# Reading the interface of a C11orf68 minibinder

A tyrosine on a helix of human UPF0696 protein C11orf68 offers its broad ring to a helical, 105-residue minibinder. Every structure here, and every gain, loss or lack of change, is a computational estimate rather than a measurement.

Target: EDGFTAEHLAAEAMAADMDPWLVFDARTTPATELDAWLAKYPPSQVTRYGDPGSPNSEPVGWIAVYGQGYSPNSGDVQGLQAAWEALQTSGRPITPGTLRQLAITHHVLSGKWLMHLAPGFKLDHAWAGIARAVVEGQLQVAKVSPRAKEGGRQVICVYTDDFTDRLGVLEADSAIRAAGIKCLLTYKPDVYTYLGIYRANRWHLCPTLYESRFQLGGSARGSRVLDRANNVELT

Starting binder: TEDEVRKLFEKLIKLFERAMKRVEELLKKAEEAAKNGDTETAEKYLEEAKYLALKARLIIYILKELAEETGNEEFKRMAEEAKRIIEEARKRLKEVEEKVKEARS

Predicted structure:
């Protein structure tokens, strides 16, 4: 048994980040071109390594849509990593509050809602809805993984600017539900990703901050959102 | 097993080398754009280089963990070499960042 699951996931994530991305950038591309682009590159057909018969002939790490308001700002990621390295050797306890404070101090505040869907019409339809919401301005940035050879679930990531801004995170959840998405959503601050902290980590930290579950006839937004850190329903 | 760890370590080394090669390419492009007065393009290349260098440092953390866990001295030496490489790249990133800031003035 290989006890290095987190390390393999980190390696796969790194490889995807470095391979080419397929991007629709609303800042430079007219919104009227979106439907043709979506039809050309459905995520269930775009293959990770450019398989025969797919629309891509070379590797694709991610398929992404950038909204007109997207302004990339990774924050002080170098300072974040330096402080993290110092903290690990300091002997001080590492807790979720520690990570939150590091993120605030270094202005690394982005996070993302995640959903996992099997390849096929449901994934492609969900992605198209998210992409339209980004181009229309209800969401700012989203990406979806390409189809892997092993045929497992693919992930859609919907980014928000500030995980400490609870209202902004909940507004993004609402926009996702308005696109007709009914699956489980989980929210992870990017600070965990930048520090390489995944679910199975030696500090027993939980990178999932919120869970969102679709609820028919419930709240006005159509979902129940649970704060995993405090075990409190927000909606 | 020892074979599984060696394969993972070798995969990570290849990813680190690929990332550092890309960082150097981006830094050269940022410098060239800055020299040509295209500070907007220079800033885009610089930000991408910073992001990749961040990711490369995550690989080093994993390499160090694997070297410690196995007690393999060759792995430890390779992880230390990778650390020296990334620290030199960090210095070069800072130098290029200053050049881009000066071109913007």
């Amino acid at each position: 048994e290989d006890g290095f699951t987190a390390e393999h996931l980190a390696a796969e994530a790194m490889a995807a980040d470095m391979d080419p991305w397929l991007v629709f950038d609303a800042r430079t591309t007219p919104a009227t071109e979106l439907d043709a682009w979506l039809a050309k590159y459905p995520p269930s057909q775009v293959t990770r390594y450019g398989d025969p018969g797919s629309p891509n002939s070379e590797p694709v790490g991610w398929i992404a849509v950038y909204g007109q308001g997207y302004s990339p700002n990774s924050g002080d990621v170098q300072g974040l990593q330096a402080a993290w390295e110092a903290l690990q050797t300091s002997g001080r306890p590492i807790t979720p509050g520690t990570l939150r404070q590091l993120a605030i101090t270094h202005h690394v505040l982005s996070g993302k809602w995640l959903m996992h869907l099997a390849p096929g019409f449901k994934l492609d339809h969900a992605w198209a809805g998210i992409a339209r919401a980004v181009v229309e301005g209800q969401l700012q940035v989203a990406k979806v993984s390409p189809r892997a050879k092993e045929g497992g679930r693919q992930v859609i990531c919907v980014y928000t600017d500030d995980f400490t801004d609870r209202l902004g995170v909940l507004e993004a959840d609402s926009a996702i539900r308005a696109a007709g998405i009914k699956c489980l959503l989980t929210y992870k601050p990017d600070v965990y990703t930048y520090l390489g902290i995944y679910r199975a980590n030696r500090w027993h930290l939980c990178p999932t901050l919120y869970e969102s579950r679709f609820q028919l006839g419930g709240s006005a937004r159509g979902s129940r959102v649970l704060d995993r850190a405090n075990n409190v329903e927000l909606t | 097993t020892e074979d599984e760890v060696r394969k993972l370590f070798e995969k990570l080394i290849k990813l680190f080398e690929r990332a550092m090669k890309r960082v150097e390419e981006l830094l050269k492009k940022a410098e060239e754009a800055a020299k040509n007065g295209d500070t907007e393009t220079a800033e885009k290349y610089l930000e991408e280089a910073k992001y990749l260098a961040l990711k490369a440092r995550l690989i080093i953390y994993i390499l160090k963990e694997l070297a410690e866990e196995t007690g393999n001295e060759e792995f430890k030496r390779m992880a230390e070499e990778a650390k020296r490489i990334i620290e030199e790249a960090r210095k070069r990133l800072k130098e290029v960042e200053e050049k881009v800031k000066e071109a913007r003035s």

Residues belong to the binder unless marked as the target's. Each candidate is built from and compared with the working design, the best so far.

## Candidate 1

L15 on helix 1 rests against target A11, A15 and M18, while R90 on helix 3 grazes target Q78. What does L15M+R90E do?

Prediction: A slight loss, so neither is kept. M15 meets target M14 and A15, E90 still grazes Q78, and R18 and R22 lose contacts with target M18. Methionine may fit this patch less neatly.

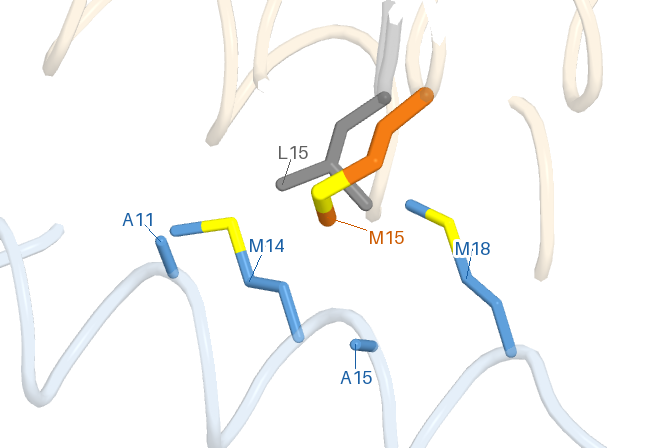
L15M beside target A11, M14, A15 and M18, with the old side chain gray, the new orange and the target's residues blue. Only one of the repeated predictions is pictured each time, with dashes for its possible hydrogen bonds; some don't hold up in repeat predictions, and the text doesn't count them.

## Candidate 2

E47 on helix 2 only brushes target S74, as R90 does target Q78. How does E47L+R90E fare?

Prediction: The pair is predicted to be tolerated but is not adopted. L47 finds no lasting partner, suggesting that its hydrophobic side chain has nothing to cover.

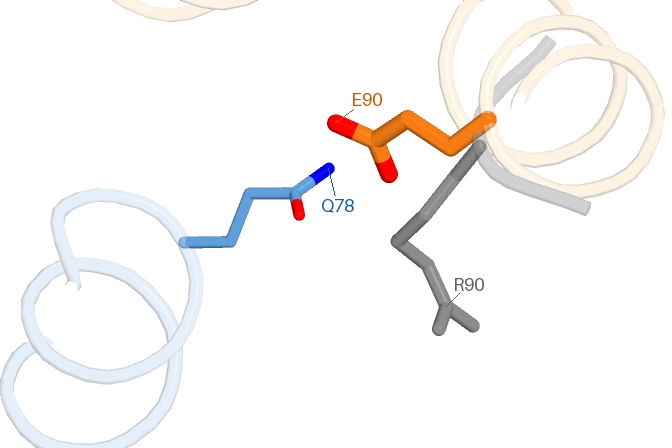
R90E beside target Q78.

## Candidate 3

E65 on helix 2 skims target R202, and R90 skims target Q78. What follows from E65L+R90E?

Prediction: Little changes, and the working design stands. L65 reaches target E7 and E90 hydrogen-bonds to target Q78, but L8 leaves target F4, possibly offsetting them.

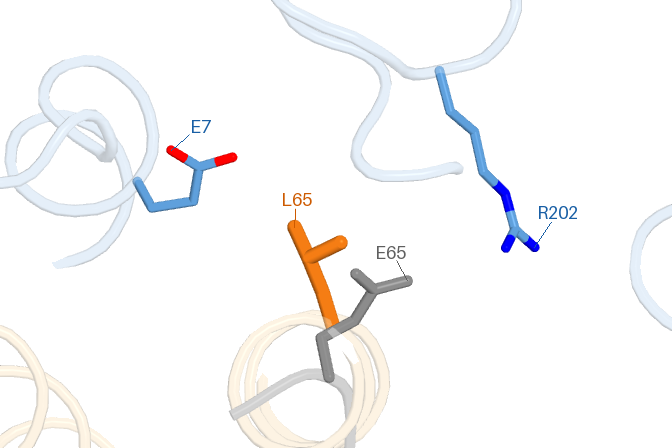
E65L with target E7 and R202.

## Candidate 4

K50 on helix 2 has no stable partner, and R90 lies just within reach of target Q78. Does K50L+R90E help or hurt?

Prediction: It is expected to hurt slightly and is dropped. Both new side chains merely brush target Q78, while L54 loses contact with target Y194. Candidate 2 loses that contact without penalty, so the cause is unclear.

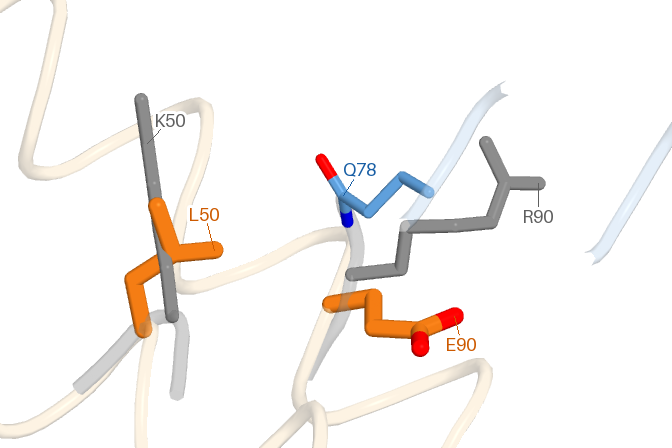
K50L+R90E near target Q78.

## Candidate 5

L54 on helix 2 sits among target V77, Q81 and Y194, the site's tyrosine, while R90 grazes target Q78. What happens with L54W+R90E?

Prediction: A large predicted gain makes this the working design. W54 lies against target S74, V77 and Y194, and its backbone hydrogen-bonds to target Q81. E90 settles against target Q78. Broader coverage by the tryptophan ring is a plausible cause, since earlier pairs containing R90E bring no gain, but neither substitution is tested alone.

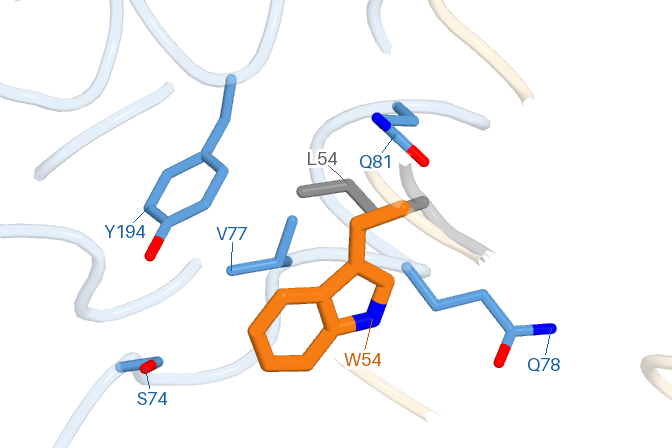
L54W among target S74, V77, Q78, Q81 and Y194.

## Candidate 6

W54 and E90 hold the contacts just described. On helix 2, L58 touches target Y194, L195 and G196, and E48 has no steady partner. R22 on helix 1 brushes target M18. How does R22M+E48L+W54I+L58I+E90K compare?

Prediction: The set is computed to be favorable and is carried forward whole. I54 meets target V77, Q78 and Y194, keeping the backbone bond, and I58 bridges target M14 and Y194. M22 remains marginal, while L48 and K90 make no lasting contact. Elsewhere, K11 gains a salt bridge to target E12. The branched isoleucines may seat helix 2 more snugly, though no single substitution can take the credit.

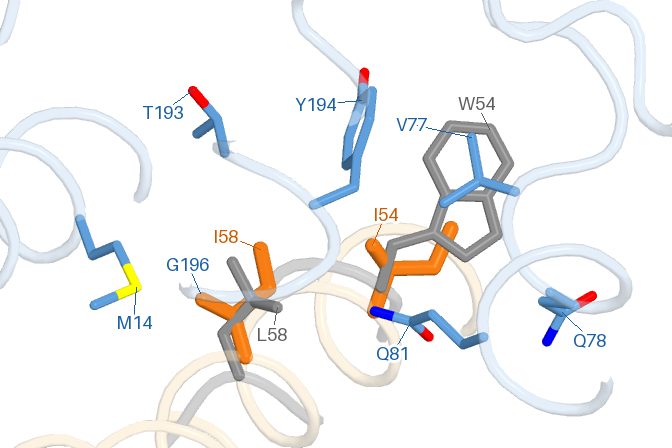
W54I+L58I with target residues including M14, V77, Q78, Q81 and Y194.

## Candidate 7

A19 on helix 1 touches target M18. On helix 2, Y51 now only grazes target D17, and K64 lacks a partner. What comes of A19M+Y51W+K64E?

Prediction: The effect is neutral, and the set is left behind. M19 contacts target M14 and M18, W51 reaches target S74, V77 and Y194, and E64 skims target R202. L12 and L15 lose packing, so the added bulk may simply trade contacts.

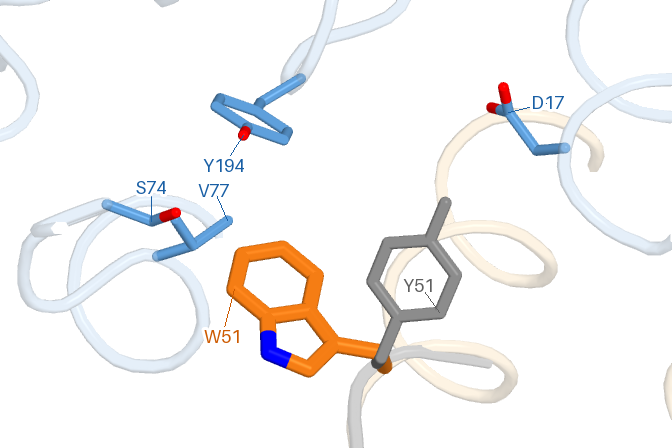
Y51W with target D17, S74, V77 and Y194.

## Candidate 8

E4 on helix 1 and K64 lack steady partners, while A19 rests on target M18 and M22 brushes it. Where does E4A+A19M+M22R+K64E land?

Prediction: About level with the working design, which stays. A4 meets target D2, M19 covers target M14 and M18, and R22 hydrogen-bonds to the latter's backbone. L12 and L15 again lose packing, suggesting that M19 competes with its neighbors.

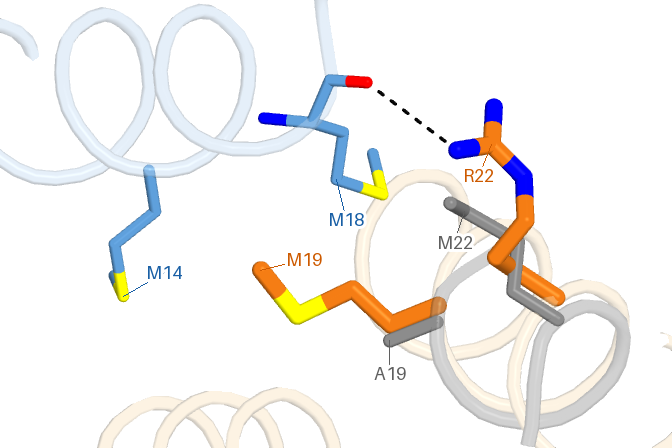
A19M+M22R beside target M14 and M18.

## Candidate 9

Y51 makes only glancing contact with target D17. What does Y51W do alone?

Prediction: It is predicted to be tolerated, without earning a place. W51 leans on target D17, while E65 loses packing against target R202. A larger ring apparently gains little beside a charged aspartate.

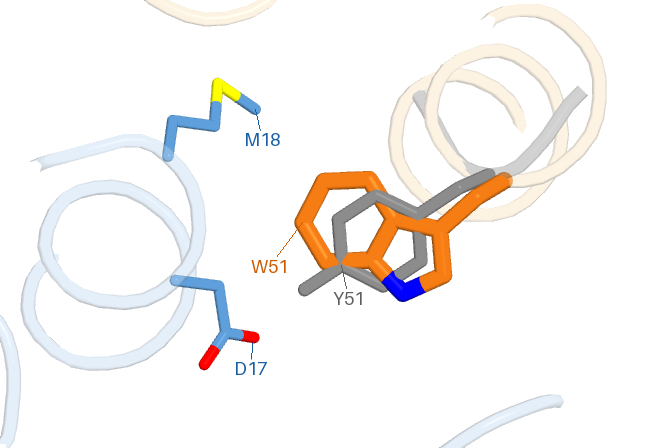
Y51W beside target D17 and M18.

## Candidate 10

E69 on helix 2 lightly touches target F4 and A200, as Y51 does target D17. How does Y51W+E69Q fare?

Prediction: The pair is predicted to be slightly advantageous, and both enter the working design. W51 rests on target D17. Q69 lies against target F4 and hydrogen-bonds to the backbone of target A200, while E65 gains a bond to the backbone of target R202. Because Y51W alone is neutral, E69Q probably makes the difference: an amide can donate a hydrogen bond, which a carboxylate cannot.

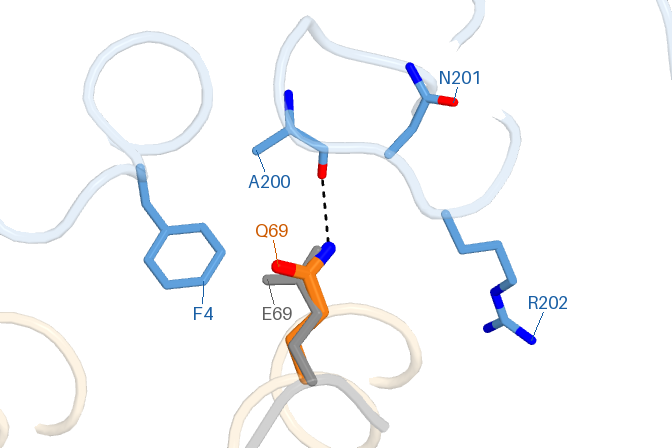
E69Q with target F4, A200, N201 and R202.

## Candidate 11

L66 on helix 2 presses against target F4, and R92 on helix 3 has no lasting target contact. What results from L66M+R92E?

Prediction: No appreciable change, so neither is retained. M66 still meets target F4, and E92 stays unengaged. W51 gains contact with target M18 while K11 loses its salt bridge, perhaps an even exchange.

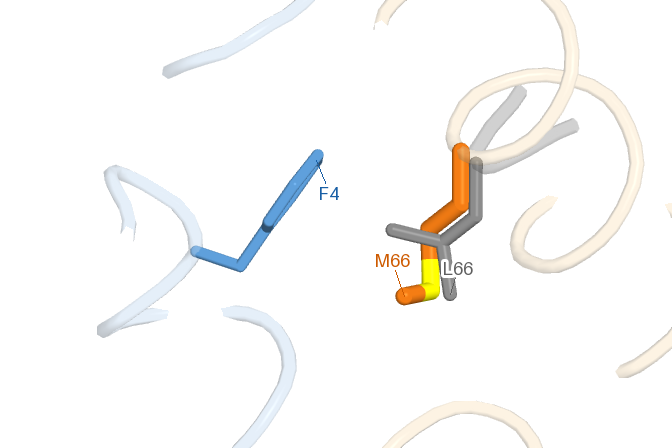
L66M against target F4.

## Candidate 12

With L66 again resting on target F4, what does L66M do by itself?

Prediction: It is computed to be neutral and is set aside. M66 keeps that contact and T70 joins it, though K11's salt bridge again disappears. The aromatic ring seems to accept either hydrophobic side chain.

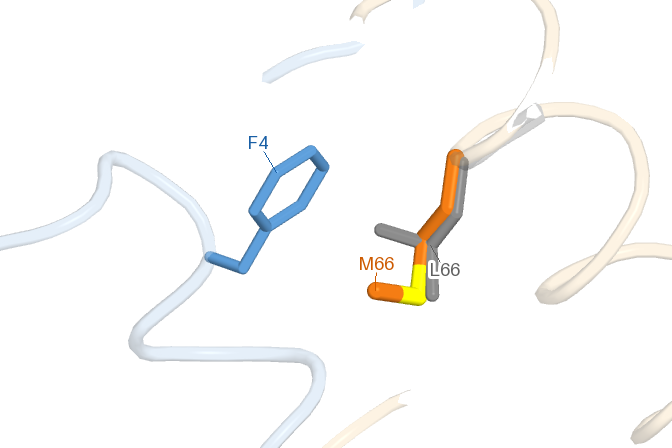
L66M beside target F4.

## Candidate 13

T1, in the terminal loop, grazes target D2. A19 now only brushes target M18, and K90 has no stable partner. What is the effect of T1S+A19M+K90L?

Prediction: It is expected neither to help nor to hurt, leaving the working design in place. The backbone of S1 hydrogen-bonds to target E1, M19 meets target M18, and L90 skims target Q78. L15 loses target M18, as in every candidate with A19M, which suggests another trade.

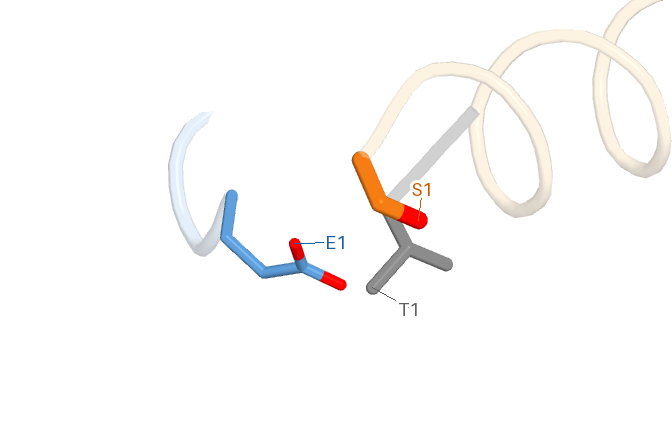
T1S beside target E1.

## Candidate 14

On helix 1, K11 touches target A11 and forms a salt bridge with target E12. R18 lies against target M18, bonds to its backbone and pairs with target D19. How does K11H+R18H compare?

Prediction: The pair is predicted to be tolerated but is not kept. H11 retains target A11, H18 only grazes target M18, and both salt bridges vanish. The contacts do not explain this tolerance, though exposed charge pairs often contribute little.

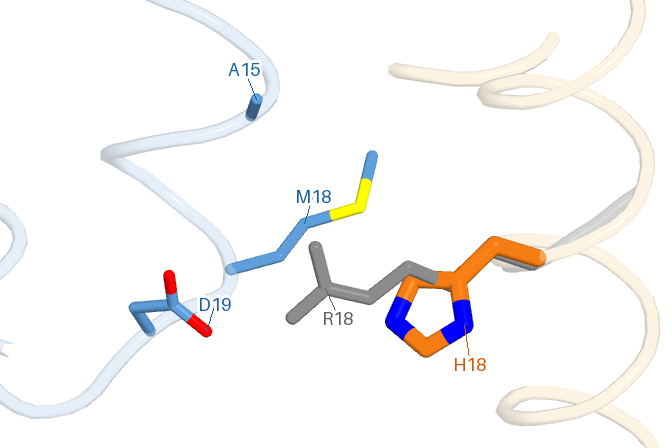
R18H near target A15, M18 and D19.

## The resulting design

Candidate 10 is the best overall, a large predicted gain over the start. It carries R22M+E48L+Y51W+L54I+L58I+E69Q+R90K.

Final binder: TEDEVRKLFEKLIKLFERAMKMVEELLKKAEEAAKNGDTETAEKYLELAKWLAIKARIIIYILKELAEQTGNEEFKRMAEEAKRIIEEAKKRLKEVEEKVKEARS

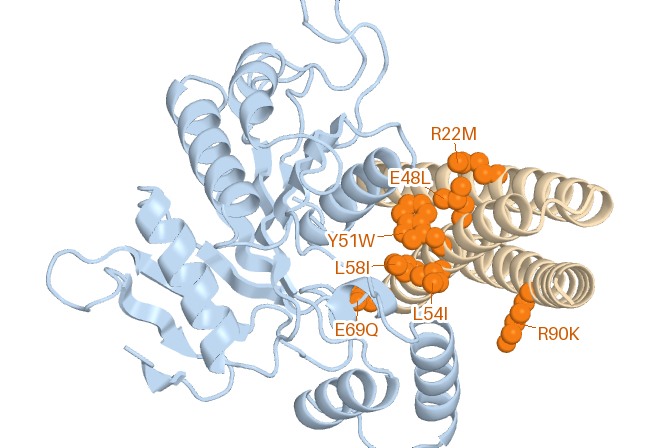
The final complex, with the target pale blue, the binder pale orange and side chains that differ from the start as orange spheres.

## What this target wants

The predictions favor hydrophobic side chains at positions 54 and 58, around target Y194, V77 and M14. Tryptophan at 54 accompanies the largest step, and paired isoleucines accompany a further gain. At 69, they modestly favor a neutral amide that reaches target F4 and the backbone of target A200.

The modelled interface also rests on leucines 8, 12 and 15 along the target helix from E7 to M18, and on leucine or methionine at 66. Y61 lies against target W84 and L195, while K55, R57 and E65 pair with target D17, E85 and R202, respectively. Of these four positions, only 65 is varied, and it tolerates leucine.

The predictions give no reason to add bulk at 19, to place leucine at the peripheral positions 47 and 90, or to rely on salt bridges from 11 and 18. They lean against methionine at 15 and leucine at 50, each slightly unfavorable alongside R90E.